# Tuning an antibody against a Streptomyces DUF397 protein

The target is a DUF397 domain-containing protein from Streptomyces: MHTFHWQMSSYCGEGESCVHVAATARAIHITESADPSGAILTTTPGAFSTLVQALKGEREVTVGRPTGIEVVLGEDNTVRIRAAATPGTAVTTDRPRWDTFVRGVRAGEFDHFLART

The starting binder is an antibody Fv: VH: QVQLQQSGPRLVRPSQTLSLTCAISGDSVSSVNVWWSWIRQSPSRGLEWLGRTHYYNSANNKYAVSVESRITVNPDTSRNQFTLQLNSVTPEDTALYYCARAQRRSPRDTALYYWGQGTLVTVSS VL: QSALTQPASVSGSPGQSITISCTGTSSDIKDLDQLHWYQQHPDKAPKVLLYEVSKRASGVSSRFSGSKSGNTASLTISGLQAEDQADYHCQSFDSNNRRVFGGGTKLTVL

Backbone model:
Amino acid sequence: MHTFHWQMSSYCGEGESCVHVAATARAIHITESADPSGAILTTTPGAFSTLVQALKGEREVTVGRPTGIEVVLGEDNTVRIRAAATPGTAVTTDRPRWDTFVRGVRAGEFDHFLART
Amino acid sequence: QVQLQQSGPRLVRPSQTLSLTCAISGDSVSSVNVWWSWIRQSPSRGLEWLGRTHYYNSANNKYAVSVESRITVNPDTSRNQFTLQLNSVTPEDTALYYCARAQRRSPRDTALYYWGQGTLVTVSS
Amino acid sequence: QSALTQPASVSGSPGQSITISCTGTSSDIKDLDQLHWYQQHPDKAPKVLLYEVSKRASGVSSRFSGSKSGNTASLTISGLQAEDQADYHCQSFDSNNRRVFGGGTKLTVL
Repeated sequence: MHTFHWQMSSYCGEGESCVHVAATARAIHITESADPSGAILTTTPGAFSTLVQALKGEREVTVGRPTGIEVVLGEDNTVRIRAAATPGTAVTTDRPRWDTFVRGVRAGEFDHFLART
Repeated sequence: QVQLQQSGPRLVRPSQTLSLTCAISGDSVSSVNVWWSWIRQSPSRGLEWLGRTHYYNSANNKYAVSVESRITVNPDTSRNQFTLQLNSVTPEDTALYYCARAQRRSPRDTALYYWGQGTLVTVSS
Repeated sequence: QSALTQPASVSGSPGQSITISCTGTSSDIKDLDQLHWYQQHPDKAPKVLLYEVSKRASGVSSRFSGSKSGNTASLTISGLQAEDQADYHCQSFDSNNRRVFGGGTKLTVL
């Protein structure tokens, strides 16, 4: 059984749908518990580190980076997350759940995933 | 193997505070993705979730509406346990009390997989 | 008063199939996809039977199945056995992320 050890932000309450992050030996996995597709985005520690740094710097997530993570904020509060390593896979969430994840990132809650780089 | 061992009084007088303890082995009360709950059971109300705590963020503490003015649930890292305090008890608080642990095994699996043995508490004069 | 309604009791004979319902109010229950079923034998703590409506916990027989339609989740036990005699509880979350248990169903195997 391929069981990931998922982590969500502590700002996400029990029973809430949330962005989740897990690590395996050489990869970072991202999913969102309300996404009806059940998609799991697989990326590298390096790409995840770039995303974390961008979110902590309060910059827009970079568009057009072929090896990074792309985050697209839609007009209807839809948020789509893609990575170059899995170009056919998008994780779909919404703006409030994305903002909760960003809050956790800025609090340092996901920094231990970066030690794998 | 996670195990939850409960302790506390079996008889409490009306108007006093009910205090119960749930000792944890095989895990830490400070585990990041783990939620610690108290639940009680009586013939008239069945299972009734009372509240929960999460070590790192008190904003994740929630309590049942029926008891939220009287209840506190707290972690205790020095003894690796969590506690229930229910103030101003009445005979209607007589119940079998359980502590329980949830950890998401997948993003929507929020079930309570580990339960303590139960503590029957009687509130009477 | 619970926002999840279960019948108080259900009975069946060995070998039969039975179904236990768990009906939520649409305004009080966040969604039924986070609905779990617990089995409780006398003098024991509840044990997870099904999670996320229909997924069986480790070691649970395929005689136990779950489904949902509208605001109602259903637990079905096929090939009823004496050891299935127990209390059955559904549990979900309200709109403020509090856990809500149904009133419980006592299953008697005749």

The site centres on a target loop running from W6 to E16, with H20 and S33 nearby. Antibody residues carry a VH or VL label and are numbered sequentially along each chain; unlabelled residues are the target's. Every structure here, like every gain, loss or tie, is computed rather than measured.

## Trial 1

Q: What do VH N33S, VH W35K and VL N97R do together?

A: They are predicted to diminish binding sharply. Originally, VH N33 hydrogen-bonds to the W6 backbone, VH W35 rests against M8, G13 and E14, and VL N97 hydrogen-bonds to E16. The variant cannot be placed reliably on the target, and no single edit can be blamed.

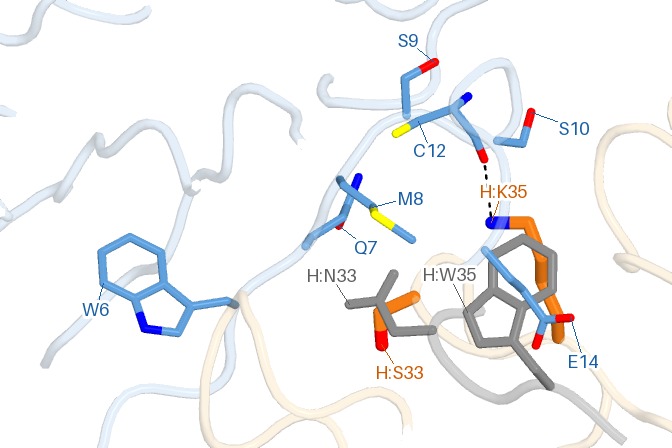
VH W35K and VH N33S near target W6, Q7, M8 and E14, with old side chains gray, new ones orange and target residues blue. Throughout, dashed lines are the polar contacts of just the one model drawn; the text goes by what most predictions agree on, which may be fewer bonds.

## Trial 2

Q: How does the starting design respond to VH W35R, VH P107V and VL Q34S?

A: The variant comes out far behind in the prediction, with no dependable binding geometry. Before editing, VH P107 nestles against W6, H20 and S33, and VL Q34 hydrogen-bonds to the G15 backbone. Both trials so far put a positive charge in place of VH W35, which is suggestive, but neither isolates it.

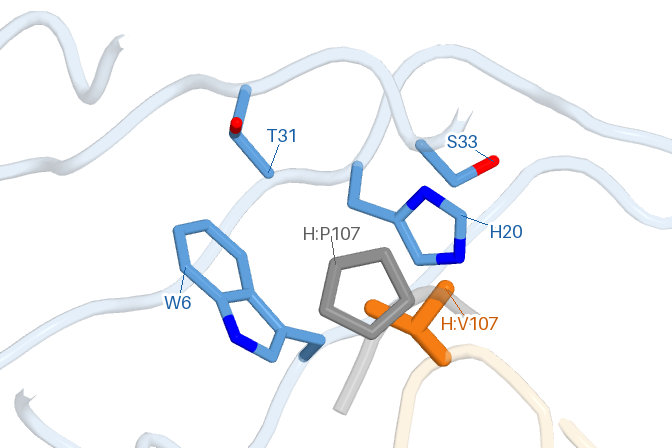
VH P107V beside target W6, H20, T31 and S33.

## Trial 3

Q: What happens with VH R104S?

A: Predicted binding holds steady, and the edit is not kept. The arginine lies against M8 and H20 and hydrogen-bonds to the E16 backbone, whereas serine only grazes W6. Those arginine contacts apparently add little in this setting.

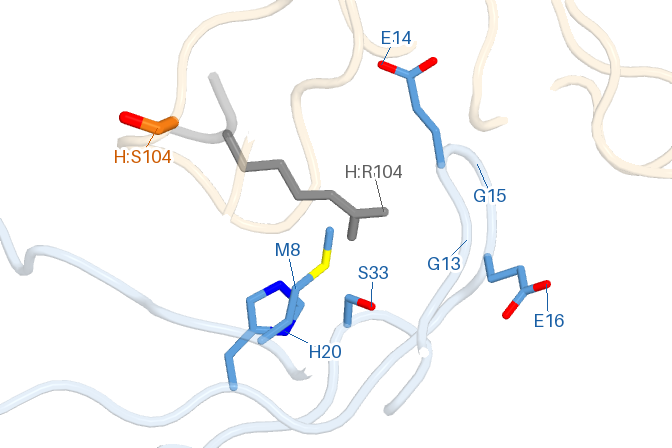
VH R104S with target M8, E16 and H20.

## Trial 4

Q: What about combining VH R52K, VH A102K and VL K30N?

A: The prediction is a tie, so the starting design stays. VH K52 preserves the salt bridge to E14, VH K102 hardly reaches that glutamate, and VL N30 gives up a hydrogen bond to the G15 backbone. The antibody also shifts: among other changes, VH V32 meets target H112 and VH Y56 meets target G108, while VH R104 loses contacts with M8 and E16. Gains and losses may cancel.

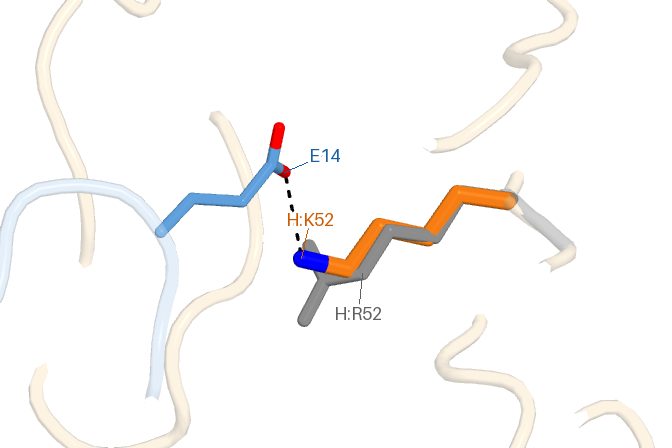
VH R52K at target E14, with the old binder overlaid on the new pose.

## Trial 5

Q: How does VH R108S fare?

A: It comes out about level and is set aside. Arginine leans on S33 and hydrogen-bonds to its backbone, while serine just brushes it, suggesting that this contact is dispensable.

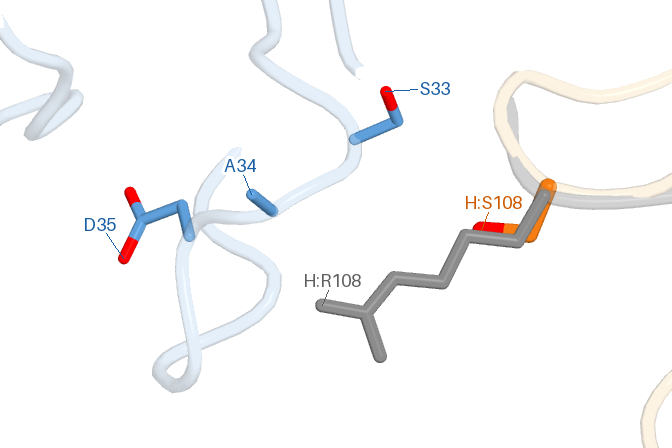
VH R108S near target S33, A34 and D35.

## Trial 6

Q: What is the effect of VH N33E?

A: Predicted binding is essentially unchanged, so asparagine stays. Glutamate trades the W6 backbone hydrogen bond and Q7 packing for glancing contact with H5 and W6. Elsewhere, VH P107 picks up T31 and VH R104 loses its bond to E16. This edge of the interface seems tolerant.

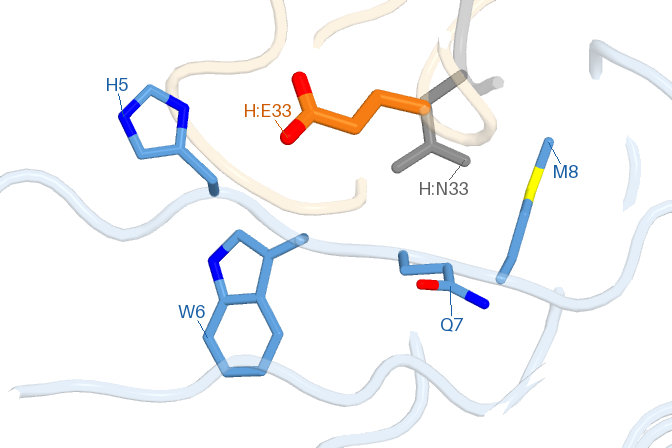
VH N33E alongside target H5, W6, Q7 and M8.

## Trial 7

Q: What follows from VL F93N?

A: It is predicted to diminish binding greatly. The phenylalanine ring covers E14 and G15, and with asparagine no convincing complex emerges. Glycine leaves its backbone exposed, so a broad, flat ring plausibly suits it better than a small polar amide.

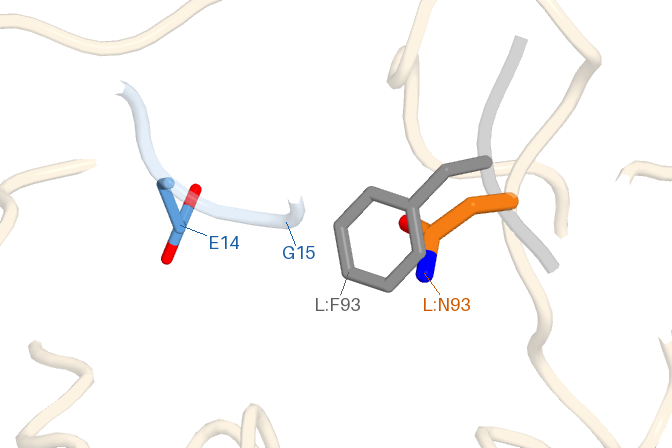
VL F93N next to target E14 and G15.

## Trial 8

Q: How does VH A102L compare with the start?

A: It comes out ahead in the prediction and becomes the best design so far. Alanine scarcely reaches E14, but leucine packs against it. VH R104 also gains hydrogen bonds to the G13 and E14 backbone, while VH R52 loses its bond to the E14 backbone. A branched hydrophobic side chain probably fills a gap that lysine, in trial 4's combination, does not.

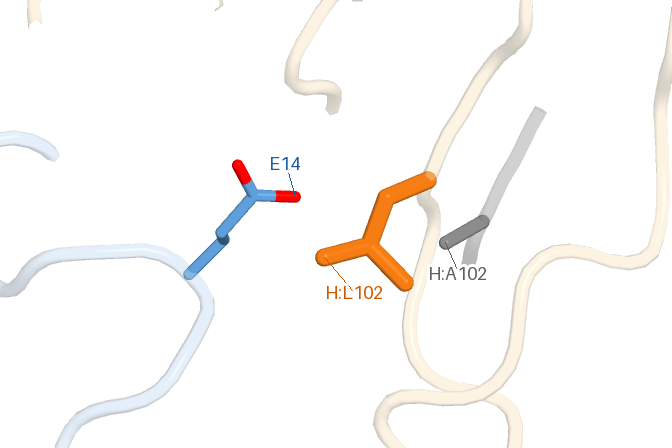
VH A102L beside target E14.

## Trial 9

Q: With VH L102 in place, what does VH P107H do?

A: The design falls far behind in the prediction, and its placement becomes uncertain. Proline fits against W6, H20, T31 and S33. Histidine may be too bulky for that spot, or CDR-H3 may need proline's rigidity.

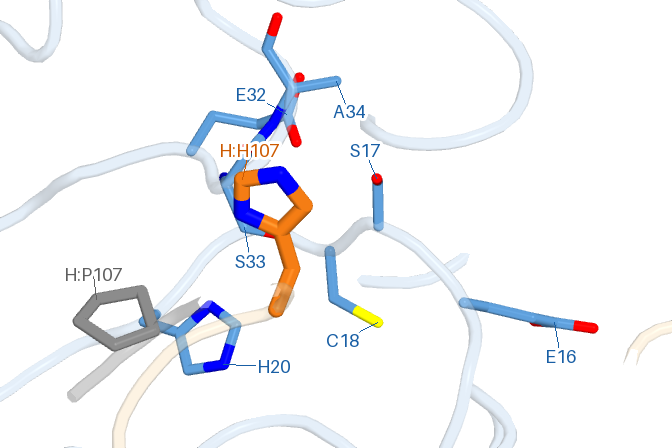
VH P107H, overlaid on the earlier design's pose, near target C18, H20 and S33.

## Trial 10

Q: What do VH Y56R, VH A59E and VL N97D do together?

A: They are predicted to boost binding substantially, and all three carry forward. VH E59 forms a salt bridge with target R103, where alanine has no lasting contact. VH R56 makes no stable contact, replacing a tyrosine that only skims S10.

Where VL N97 engages just E16, VL D97 sits against G13, G15 and E16 and hydrogen-bonds to the backbone from E14 to E16. Backbone NH groups are good partners for a carboxylate, which may offset the nearby negative charge of E16. The credit cannot be divided among the edits.

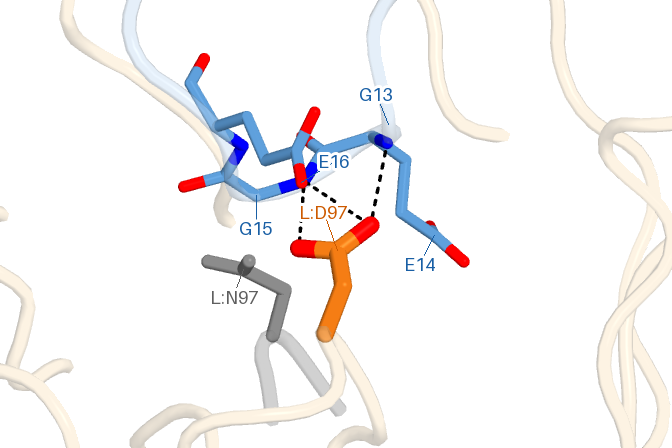
VL N97D with target G13, E14, G15 and E16.

## Trial 11

Q: Where does VH R108T leave the design?

A: It is roughly even with the best design so far in the prediction, and is not adopted. Threonine packs against S33 as arginine does. Together with trial 5, this suggests that neither length nor charge matters much here.

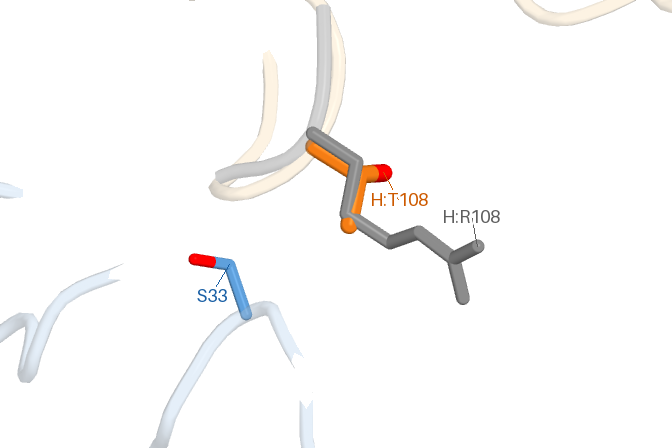
VH R108T beside target S33.

## Trial 12

Q: What happens with VH H54L?

A: The edit is predicted to boost binding and joins the best design so far. Both side chains pack against S10, and VH N33 loses its contact with Q7, so the contacts do not explain the gain.

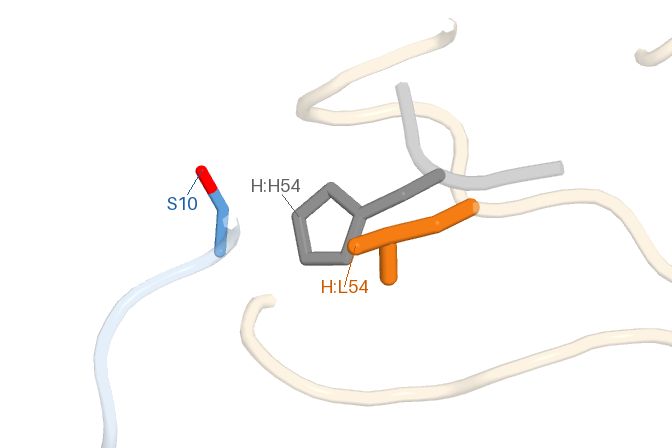
VH H54L next to target S10.

## Trial 13

Q: How does VH R104N fare in this updated design?

A: It comes out behind in the prediction. Arginine now lies along M8 and hydrogen-bonds to the backbone of G13, E14 and E16, whereas asparagine merely grazes M8. Other contacts rearrange, including the loss of VL F93 packing against E14. Serine's harmlessness in trial 3 suggests that arginine matters more once it has the extra bonds that arrive with VH L102.

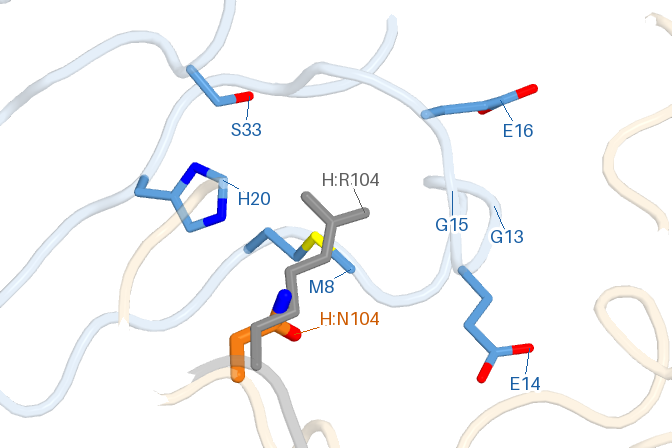
VH R104N with target M8, G13, E14 and E16.

## Trial 14

Q: And VH R104Q?

A: It is predicted to diminish binding steeply, so arginine remains. Glutamine makes only faint contact with M8 and H20 and replaces none of the backbone bonds. VL D97 also loses its G13 packing and its bonds to E14 and G15, a knock-on effect that may explain the larger drop.

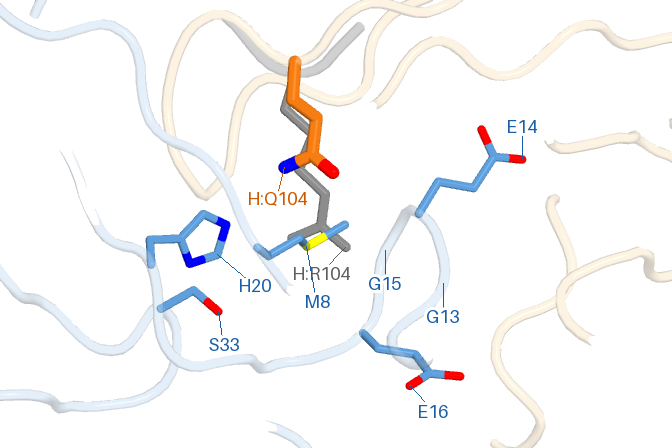
VH R104Q near target M8, G13 to E16, and H20.

## Trial 15

Q: What is the effect of VH W35F?

A: The prediction hardly moves, and tryptophan is retained. Phenylalanine keeps the M8 and E14 contacts but not G13, while VH N33 regains Q7. A smaller aromatic ring appears sufficient.

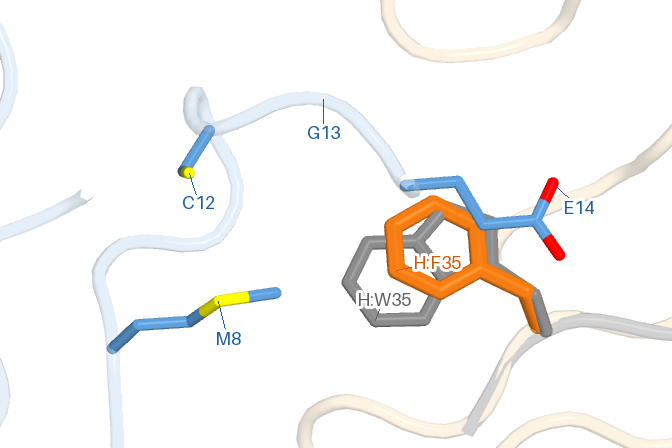
VH W35F among target M8, C12, G13 and E14.

## The best design overall

The design from trial 12 comes out far ahead of the start in the prediction, with a confidently modelled interface. It carries VH H54L, VH Y56R, VH A59E, VH A102L and VL N97D.

Its sequence is: VH: QVQLQQSGPRLVRPSQTLSLTCAISGDSVSSVNVWWSWIRQSPSRGLEWLGRTLYRNSENNKYAVSVESRITVNPDTSRNQFTLQLNSVTPEDTALYYCARLQRRSPRDTALYYWGQGTLVTVSS VL: QSALTQPASVSGSPGQSITISCTGTSSDIKDLDQLHWYQQHPDKAPKVLLYEVSKRASGVSSRFSGSKSGNTASLTISGLQAEDQADYHCQSFDSNDRRVFGGGTKLTVL

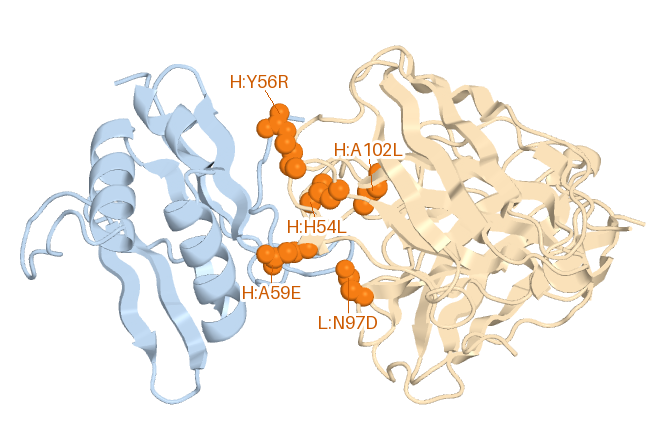
The whole final complex, with the target pale blue, the binder pale orange and side chains that differ from the start as orange spheres.

## What this target wants

The predictions favor surrounding the target's G13 to E16 stretch. That means aromatic rings at VH 35 and VL 93, leucine at VH 102, and positive charges at VH 52 and VL 99 to pair with E14. Its backbone takes hydrogen bonds from VH R104, VL Q34 and VL D97.

Around that core, they favor leucine at VH 54 against S10, with VH N57 and VH N60 bonding to the nearby backbone, and proline at VH 107 against W6 and H20. VH E59 reaches target R103, though its benefit, like that of VL D97, is seen only in combination.

VH 33 and VH 108 look more forgiving. The predictions argue against a small polar residue at VL 93, histidine at VH 107, and shorter amides at VH 104 once the arginine is fully engaged with the loop. A positive charge at VH 35 is also suspect, although it is never tested alone.